Biochemist: The target is a HicB family antitoxin of a type II toxin-antitoxin system from Planctomycetota, possibly a single domain: MLAEAGRIASTYSYVVEPSEEAGGYFGRTLELPYVMGDGRTQEACIDSVREATICAIATMLERGESPPEGATSPRSEQVNIRLTAMERLRIDLEARRAGFRSVSDYIRTAALRGTD

The starting design is a 94-residue minibinder: MSVLERIIYYAYRNLRYGVERYKVSPEIKRIFAEIASGDVLDSLDLLEELLEVVREEEAEAAAGEDEESQLQAEQLENIRQAVEMLISLVKKAQ

In silico complex, binder last:
């Protein structure tokens, strides 16, 4: 659990800001905004936030919950499909009607709808 | 300190930061102060009360149409998630 939580946390973004109240820096986790930390240096603050994030992710994994996908996670996988001309036209129209700028974004969203 | 106790410490710290940094109602502050004055492991009833108040205030803020109400709802959502995590961990420690 902790090793996997550490791998997931490595894909997360941490926001750090100066804080007079904290005596240095205050930080939070972009993907899990309720997870926070502080430190006298930026590095100490990031370490504090990261440790808290690992703990939160480990708890989610132990409960069978899916942690959020990290903002720095790459989209590394590709699937190629063939469509008839009518299928392509219909998908283009549905993407536009649904407000998507990209057919690829629409297809991904539609395929994942109802998962989990 | 055990692993579970360390995880509870961070979950409690997340809640404390939220209450200290966000504009929360006097009722939320009062309940949290009562939790903070004792042992969090003995505070399950107070945590459940806090969750109920936070959920109610979150729903009220989310119904607002202005930017301030929406920001409040986001902040209360964060507090709710911190309380829910802490409750689950305190129950596990029982």
């Amino acid at each position: 659990m902790l090793a996997e939580a550490g791998r997931i946390a490595s894909t997360y973004s941490y926001v750090v800001e100066p804080s007079e109240e904290a005596g240095g820096y205050f930080g939070r986790t972009l993907e899990l905004p309720y997870v926070m930390g502080d430190g006298r240096t930026q590095e100490a603050c990031i370490d504090s936030v990261r440790e808290a994030t690992i703990c939160a992710i480990a708890t989610m994994l132990e409960r069978g919950e899916s942690p959020p996908e990290g903002a720095t996670s790459p989209r590394s996988e590709q699937v190629n499909i063939r469509l008839t001309a009518m299928e392509r036209l219909r998908i283009d129209l549905e993407a536009r009607r649904a407000g998507f700028r990209s057919v690829s974004d629409y297809i991904r969203t539609a395929a994942l709808r109802g998962t989990d | 300190m055990s692993v579970l106790e360390r995880i509870i410490y961070y979950a409690y710290r997340n809640l404390r930061y939220g209450v200290e940094r966000y504009k929360v109602s006097p009722e939320i502050k009062r309940i949290f102060a009562e939790i903070a004055s004792g042992d969090v492991l003995d505070s399950l009833d107070l945590l459940e009360e806090l969750l109920e108040v936070v959920r109610e205030e979150e729903a009220e803020a989310a119904a607002g149409e202005d930017e301030e109400s929406q920001l409040q709802a986001e902040q209360l959502e964060n507090i709710r998630q911190a309380v829910e995590m802490l409750i689950s961990l305190v129950k596990k420690a029982q």

Where do they meet?

Structural biologist: The binder's first and fourth helices cover the target's helical stretch from Ser48 to Arg63, the loop around Tyr34, and strand residues including Glu17, Phe26 and Met36. All structures and binding verdicts here come from computation, not measurement.

Biochemist: What does Arg21Glu do to the binder?

Structural biologist: Arg21, in the first helix, forms a salt bridge with the target's Glu17 and rests against Phe26. The substitution is predicted to be severely damaging. No reliable bound arrangement emerges, possibly because a negative charge now faces Glu17.

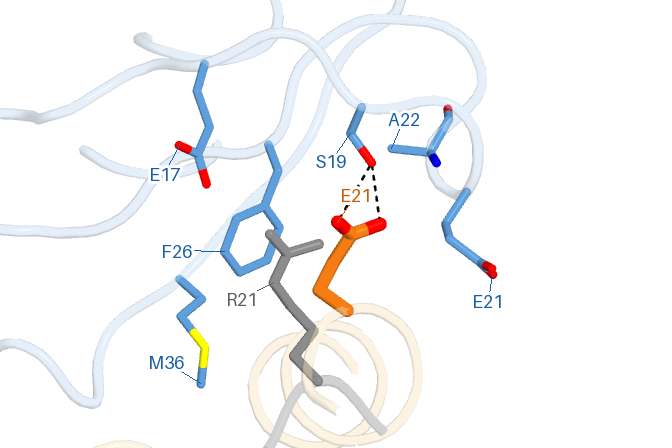
Arg21Glu near the target's Glu17 and Phe26, with the old side chain gray, the new one orange and target residues blue. Dashes in these pictures mark polar contacts in a single prediction; the description keeps to bonds found in a majority of the models.

Biochemist: And Ile7Val, Arg21Tyr and Lys92Gly together?

Structural biologist: Ile7, in the first helix, touches the target's Cys55, while Arg21 pairs with Glu17 and Lys92, in the fourth, with Glu62. This step comes out far behind in the prediction. The binder's placement is uncertain; losing the charge pairs could explain it, but no substitution can be singled out.

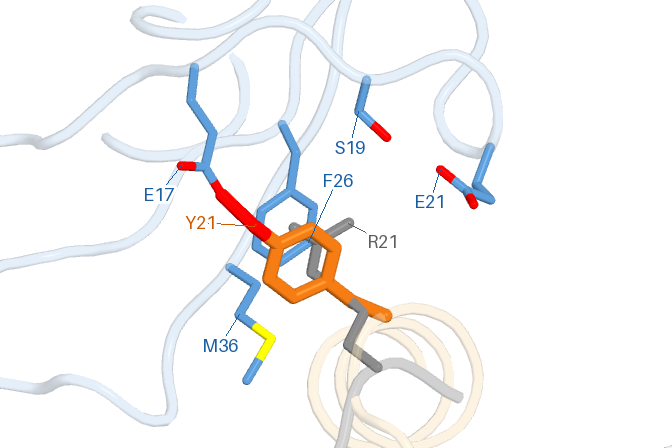
Arg21Tyr near the target's Glu17 and Phe26.

Biochemist: What about Ile7Met alone?

Structural biologist: Ile7's only partner is the target's Cys55. Predicted affinity increases, making this the running best. Met7 reaches Ala58 and Thr59 as well, and the binder's Val3 now meets the target's Leu2. A longer, flexible side chain probably covers this helical surface better.

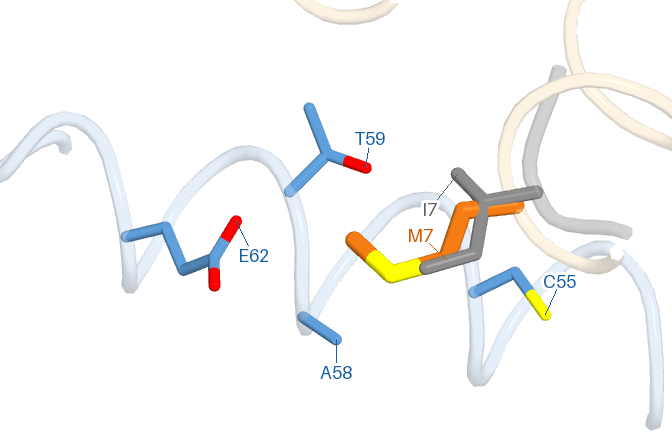
Ile7Met beside the target's Cys55, Ala58 and Thr59.

Biochemist: How do Arg6Phe, Arg21Gln and Met85Leu fare?

Structural biologist: The first-helix arginines pair with the target's Glu51 and Glu17, respectively; Met85, in the fourth helix, lies against Tyr34, Ala56 and Thr59. The combination is expected to reduce affinity sharply. It yields no trustworthy complex, so the lost salt bridges are only suspects.

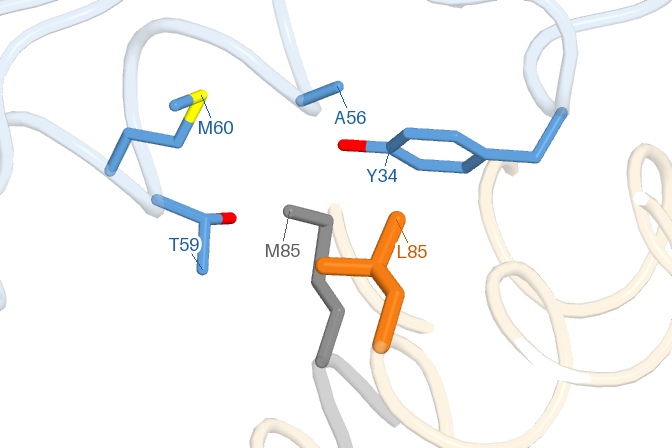
Met85Leu near the target's Tyr34, Ala56 and Thr59.

Biochemist: And Met85Ile by itself?

Structural biologist: Met85 spans the target's Tyr34 loop and the neighbouring helix. Predicted affinity decreases steeply. Ile85 keeps Tyr34 and Thr59 but misses Ala56, and the binder's Tyr22 leaves the target's Met36. Branching close to the backbone may fit poorly here.

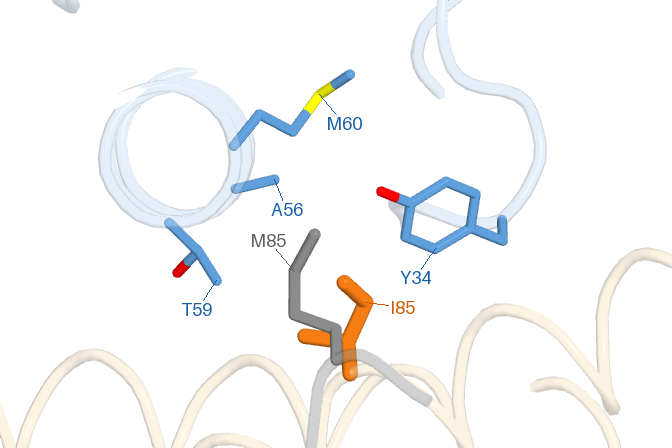
Met85Ile near the target's Tyr34, Ala56 and Thr59.

Biochemist: What happens with Arg13Lys?

Structural biologist: Arg13, in the first helix, hydrogen-bonds to the target's Met36 backbone and to both backbone and side chain of Ser48. Lysine is predicted to be highly damaging. It trades those bonds for a salt bridge with Asp38, suggesting that arginine's branched array of donors matters more than charge alone.

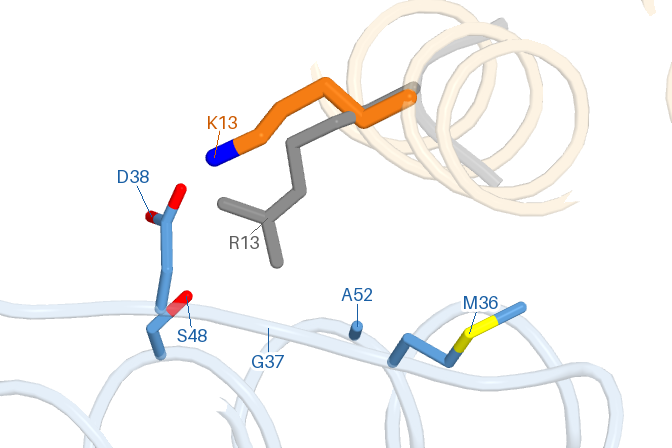
Arg13Lys among the target's Met36, Asp38 and Ser48.

Biochemist: And Leu89His?

Structural biologist: Leu89, in the fourth helix, sits against the target's Thr59. The variant falls far behind in the prediction. His89 adds a hydrogen bond to Thr59, but the binder's Met7 loses that threonine and Tyr22 loses Met36. A polar ring may disturb the surrounding nonpolar packing.

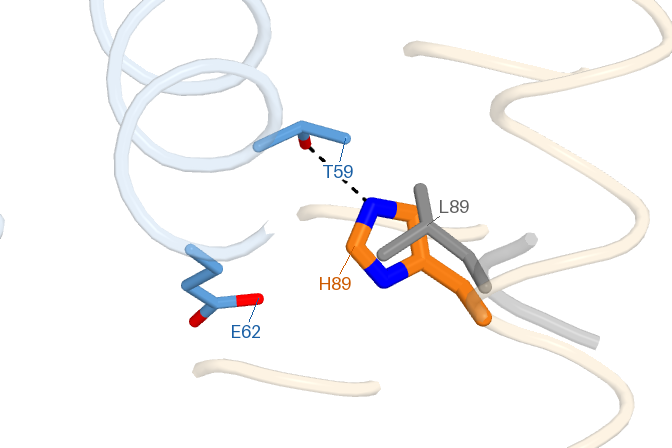
Leu89His beside the target's Thr59 and Glu62.

Biochemist: What does Ser88Phe do?

Structural biologist: Ser88, in the same helix, touches only the target's Arg63. The substitution is predicted to be advantageous and joins the running best. Phe88 lies across Thr59, Glu62 and Arg63, probably covering surface that serine leaves exposed. The binder's Glu84 also gains a salt bridge with Arg63, and Met85 reaches Met60.

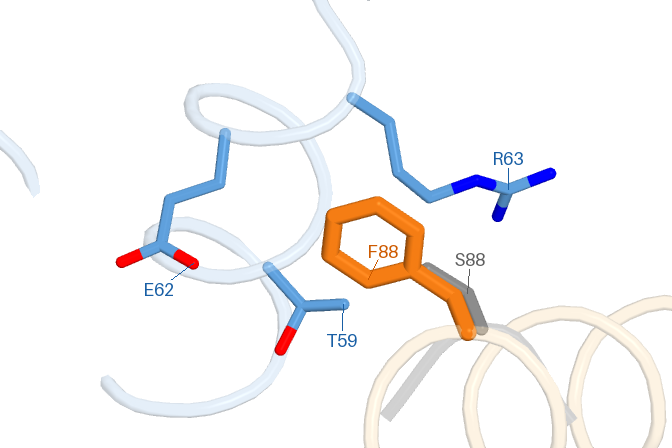
Ser88Phe beside the target's Thr59, Glu62 and Arg63.

Biochemist: Then Glu84Gln?

Structural biologist: Glu84 makes that fourth-helix salt bridge with the target's Arg63. The substitution is predicted to be tolerated, without gain, and is not kept. Gln84 only grazes Arg63, so this bridge apparently contributes little.

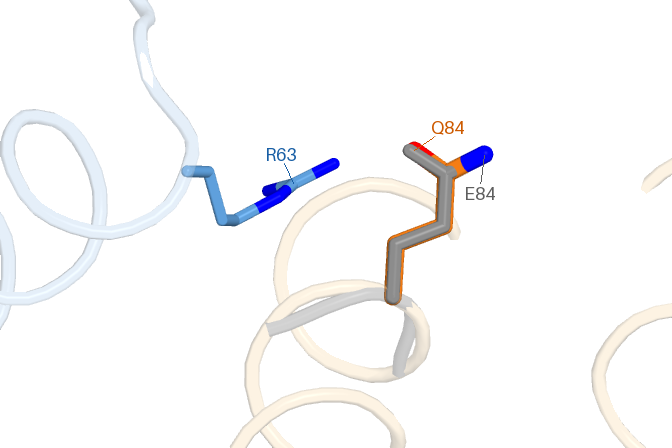
Glu84Gln near the target's Arg63.

Biochemist: What about Arg13Tyr, Gln81Leu and Phe88Met?

Structural biologist: Arg13 bonds to the target's Met36 and Ser48, Gln81 in the fourth helix leans on Tyr34, and Phe88 covers Thr59, Glu62 and Arg63. Predicted affinity decreases drastically. No dependable complex is modelled. Losing Arg13 is a plausible cause, given the lysine result, though the others may contribute.

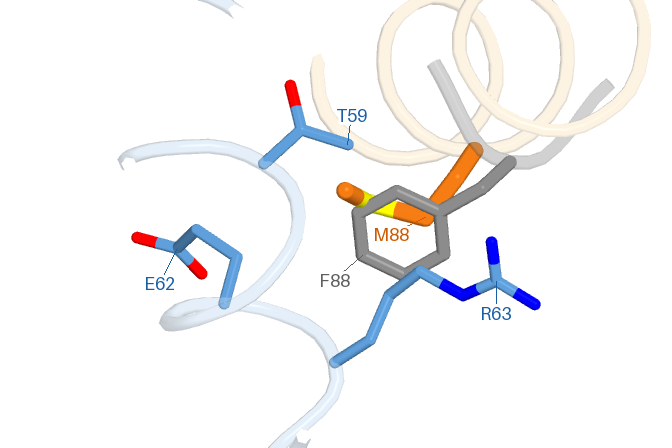
Phe88Met near the target's Thr59, Glu62 and Arg63.

Biochemist: And the binder's Ser37Ala?

Structural biologist: Ser37, in the second helix, has no lasting contact with the target. Predicted affinity is essentially unchanged, so serine stays. Ala37 makes none either, and the binder's Arg21 coming near the target's like-charged Arg28 carries no evident cost.

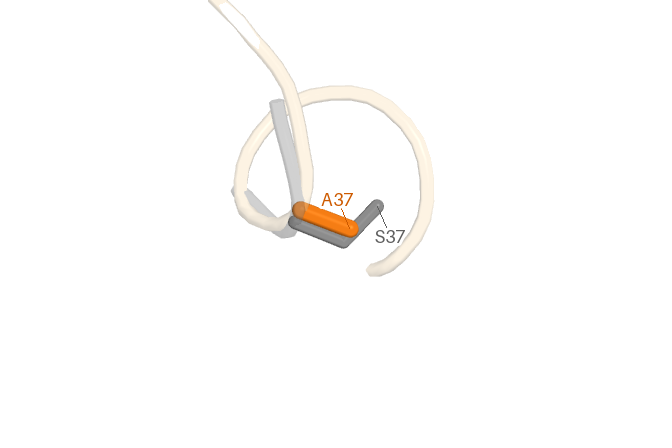
Ser37Ala, with no target residue close enough to be drawn.

Biochemist: How about Glu65Gly, Glu84Leu and Met85Asp?

Structural biologist: The binder's Glu65 is in a loop without steady target contact, Glu84 pairs with Arg63, and Met85 touches Tyr34, Ala56, Thr59 and Met60. Together they are expected to enhance affinity, and all three enter the running best. Gly65 stays clear and Leu84 just brushes Arg63. Asp85 takes over the Arg63 salt bridge, hydrogen-bonds to Tyr34 and still touches Thr59, while the binder's Tyr22 loses Met36. Those polar bonds may outweigh the lost packing, but this step cannot apportion credit.

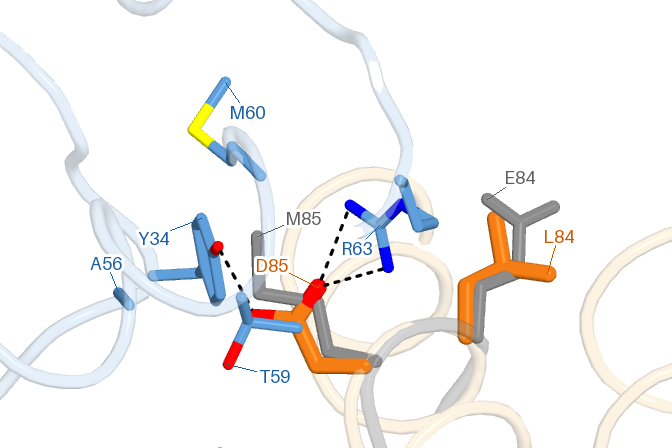
Met85Asp and Glu84Leu near the target's Tyr34, Thr59 and Arg63.

Biochemist: What follows from Arg21Val, Asn78Met and Asp85Leu?

Structural biologist: Arg21 pairs with the target's Glu17, Asn78 in the fourth helix touches Pro33 and Tyr34, and Asp85 links Tyr34 to Arg63. The set is predicted to be very damaging. Val21 scarcely reaches the target, Met78 keeps the same partners, and the binder's Asn14 loses Tyr34. Leu85 packs broadly, including against Ala56 and Met60, but the added nonpolar contact apparently cannot replace the polar bonds lost at 21 and 85.

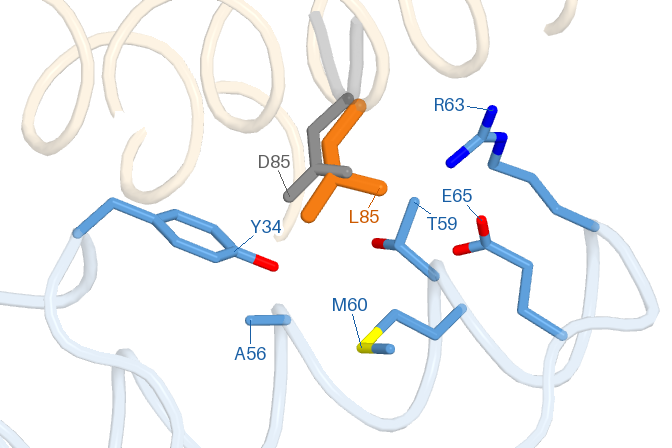
Asp85Leu among the target's Tyr34, Ala56, Met60 and Arg63.

Biochemist: And Asn14Phe?

Structural biologist: Asn14, in the first helix, touches the target's Tyr34 and Val35 and hydrogen-bonds to the Met36 backbone. This is expected to reduce affinity greatly. Phe14 adds contact with Ala52 and Ala56 but cannot make that bond, and the binder's Arg13 loses the Ser48 backbone. The ring probably disrupts a closely fitted polar network.

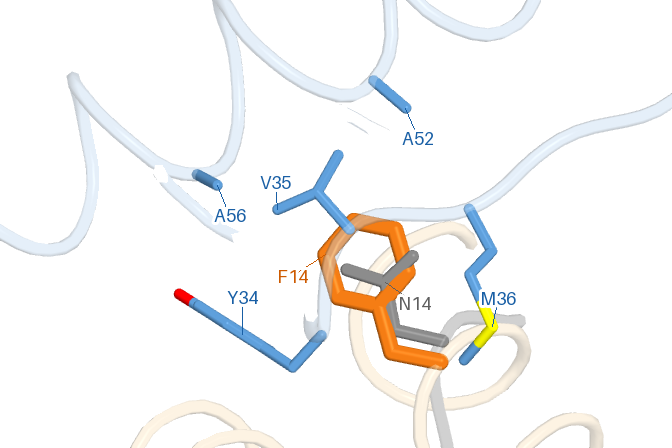
Asn14Phe among the target's Tyr34, Val35, Met36 and Ala52.

Biochemist: What of Met7Leu, Asp85Asn and Phe88Asn?

Structural biologist: Met7 covers the target's Cys55, Ala58 and Thr59; Asp85 bonds to Tyr34 and Arg63; Phe88 spans Thr59, Glu62 and Arg63. The prediction puts this design far behind. Leu7 retains only Cys55, Asn88 only Arg63, and Asn85 makes just glancing contact. These losses likely add up, despite renewed packing of the binder's Tyr22 against Met36 and Lys92 against Glu62.

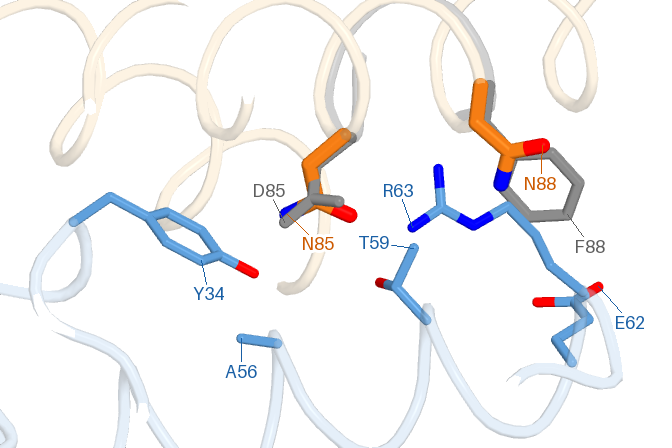
Asp85Asn and Phe88Asn near the target's Tyr34, Thr59 and Arg63.

Biochemist: And Arg6Ile, Tyr17Thr and Phe88His?

Structural biologist: Arg6 pairs with the target's Glu51, and Phe88 covers Thr59, Glu62 and Arg63. Tyr17, in the first helix, lies over Phe26, Met36 and Gly37 and hydrogen-bonds to Asp38. Predicted affinity decreases heavily. Ile6 loses the bridge, Thr17 loses Asp38, and His88 gives up Thr59 while hydrogen-bonding to Glu62. The binder's Arg13 exchanges the Met36 backbone for Glu51, and Asn14's contacts shift, so the cause may be spread across the interface.

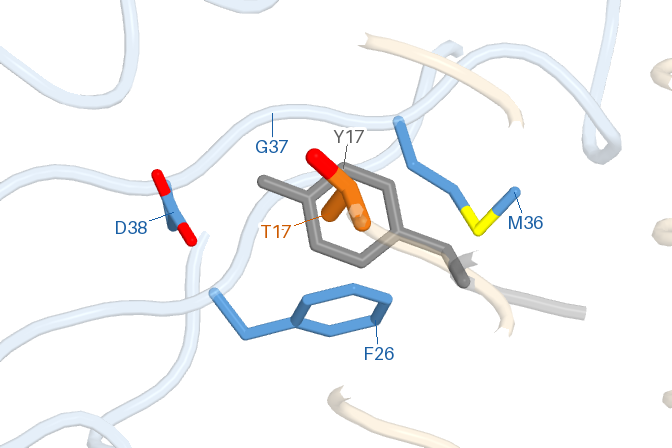
Tyr17Thr near the target's Phe26, Met36, Gly37 and Asp38.

Biochemist: What about Tyr17His?

Structural biologist: Tyr17 covers that strand surface and bonds to the target's Asp38. Histidine is predicted to be tolerated, about level with the running best, and is not adopted. His17 keeps Phe26 and Met36 but loses Gly37 and Asp38, while the binder's Tyr22 regains Met36. The Asp38 bond therefore seems dispensable.

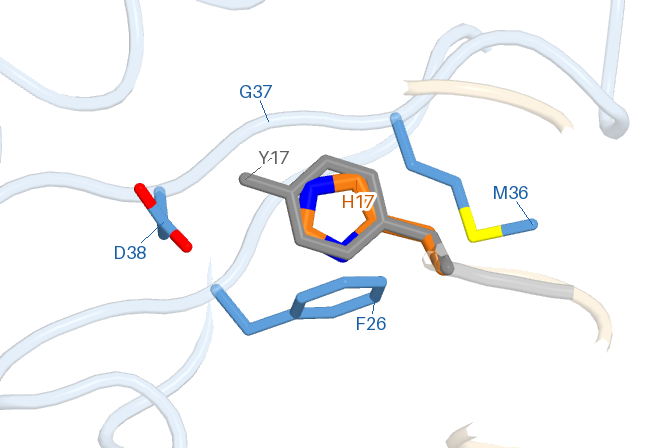
Tyr17His near the target's Phe26, Met36 and Asp38.

Biochemist: Which design is best overall?

Structural biologist: The one carrying Ile7Met, Glu65Gly, Glu84Leu, Met85Asp and Ser88Phe. It comes out far ahead of the start in the prediction, with a confidently modelled interface: MSVLERMIYYAYRNLRYGVERYKVSPEIKRIFAEIASGDVLDSLDLLEELLEVVREEEAEAAAGGDEESQLQAEQLENIRQAVLDLIFLVKKAQ

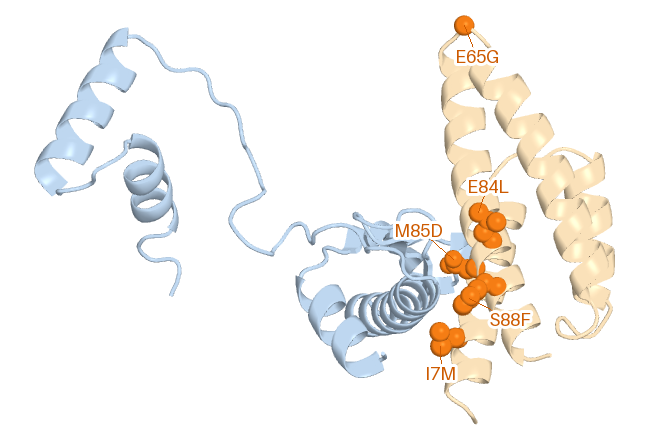
The final complex, with the target pale blue, the binder pale orange and side chains that differ from the start as orange spheres.

Biochemist: So what does this target want from a binder?

Structural biologist: The predictions favor a polar centre with nonpolar packing alongside. On the binder, keep Arg13 and Asn14 for hydrogen bonds to the target's backbone, Arg21 opposite Glu17, and a ring at 17 over Phe26 and Met36. Against the target's helix, they favor a long, flexible Met7, an aromatic Phe88 and a nonpolar Leu89. Asp85 suits the space between Tyr34 and Arg63, and Arg6 and Lys92 face target glutamates, though these three are supported only by combined substitutions. The modelled results argue against an acid at 21, lysine at 13, a bulky ring at 14, isoleucine at 85 and histidine at 89.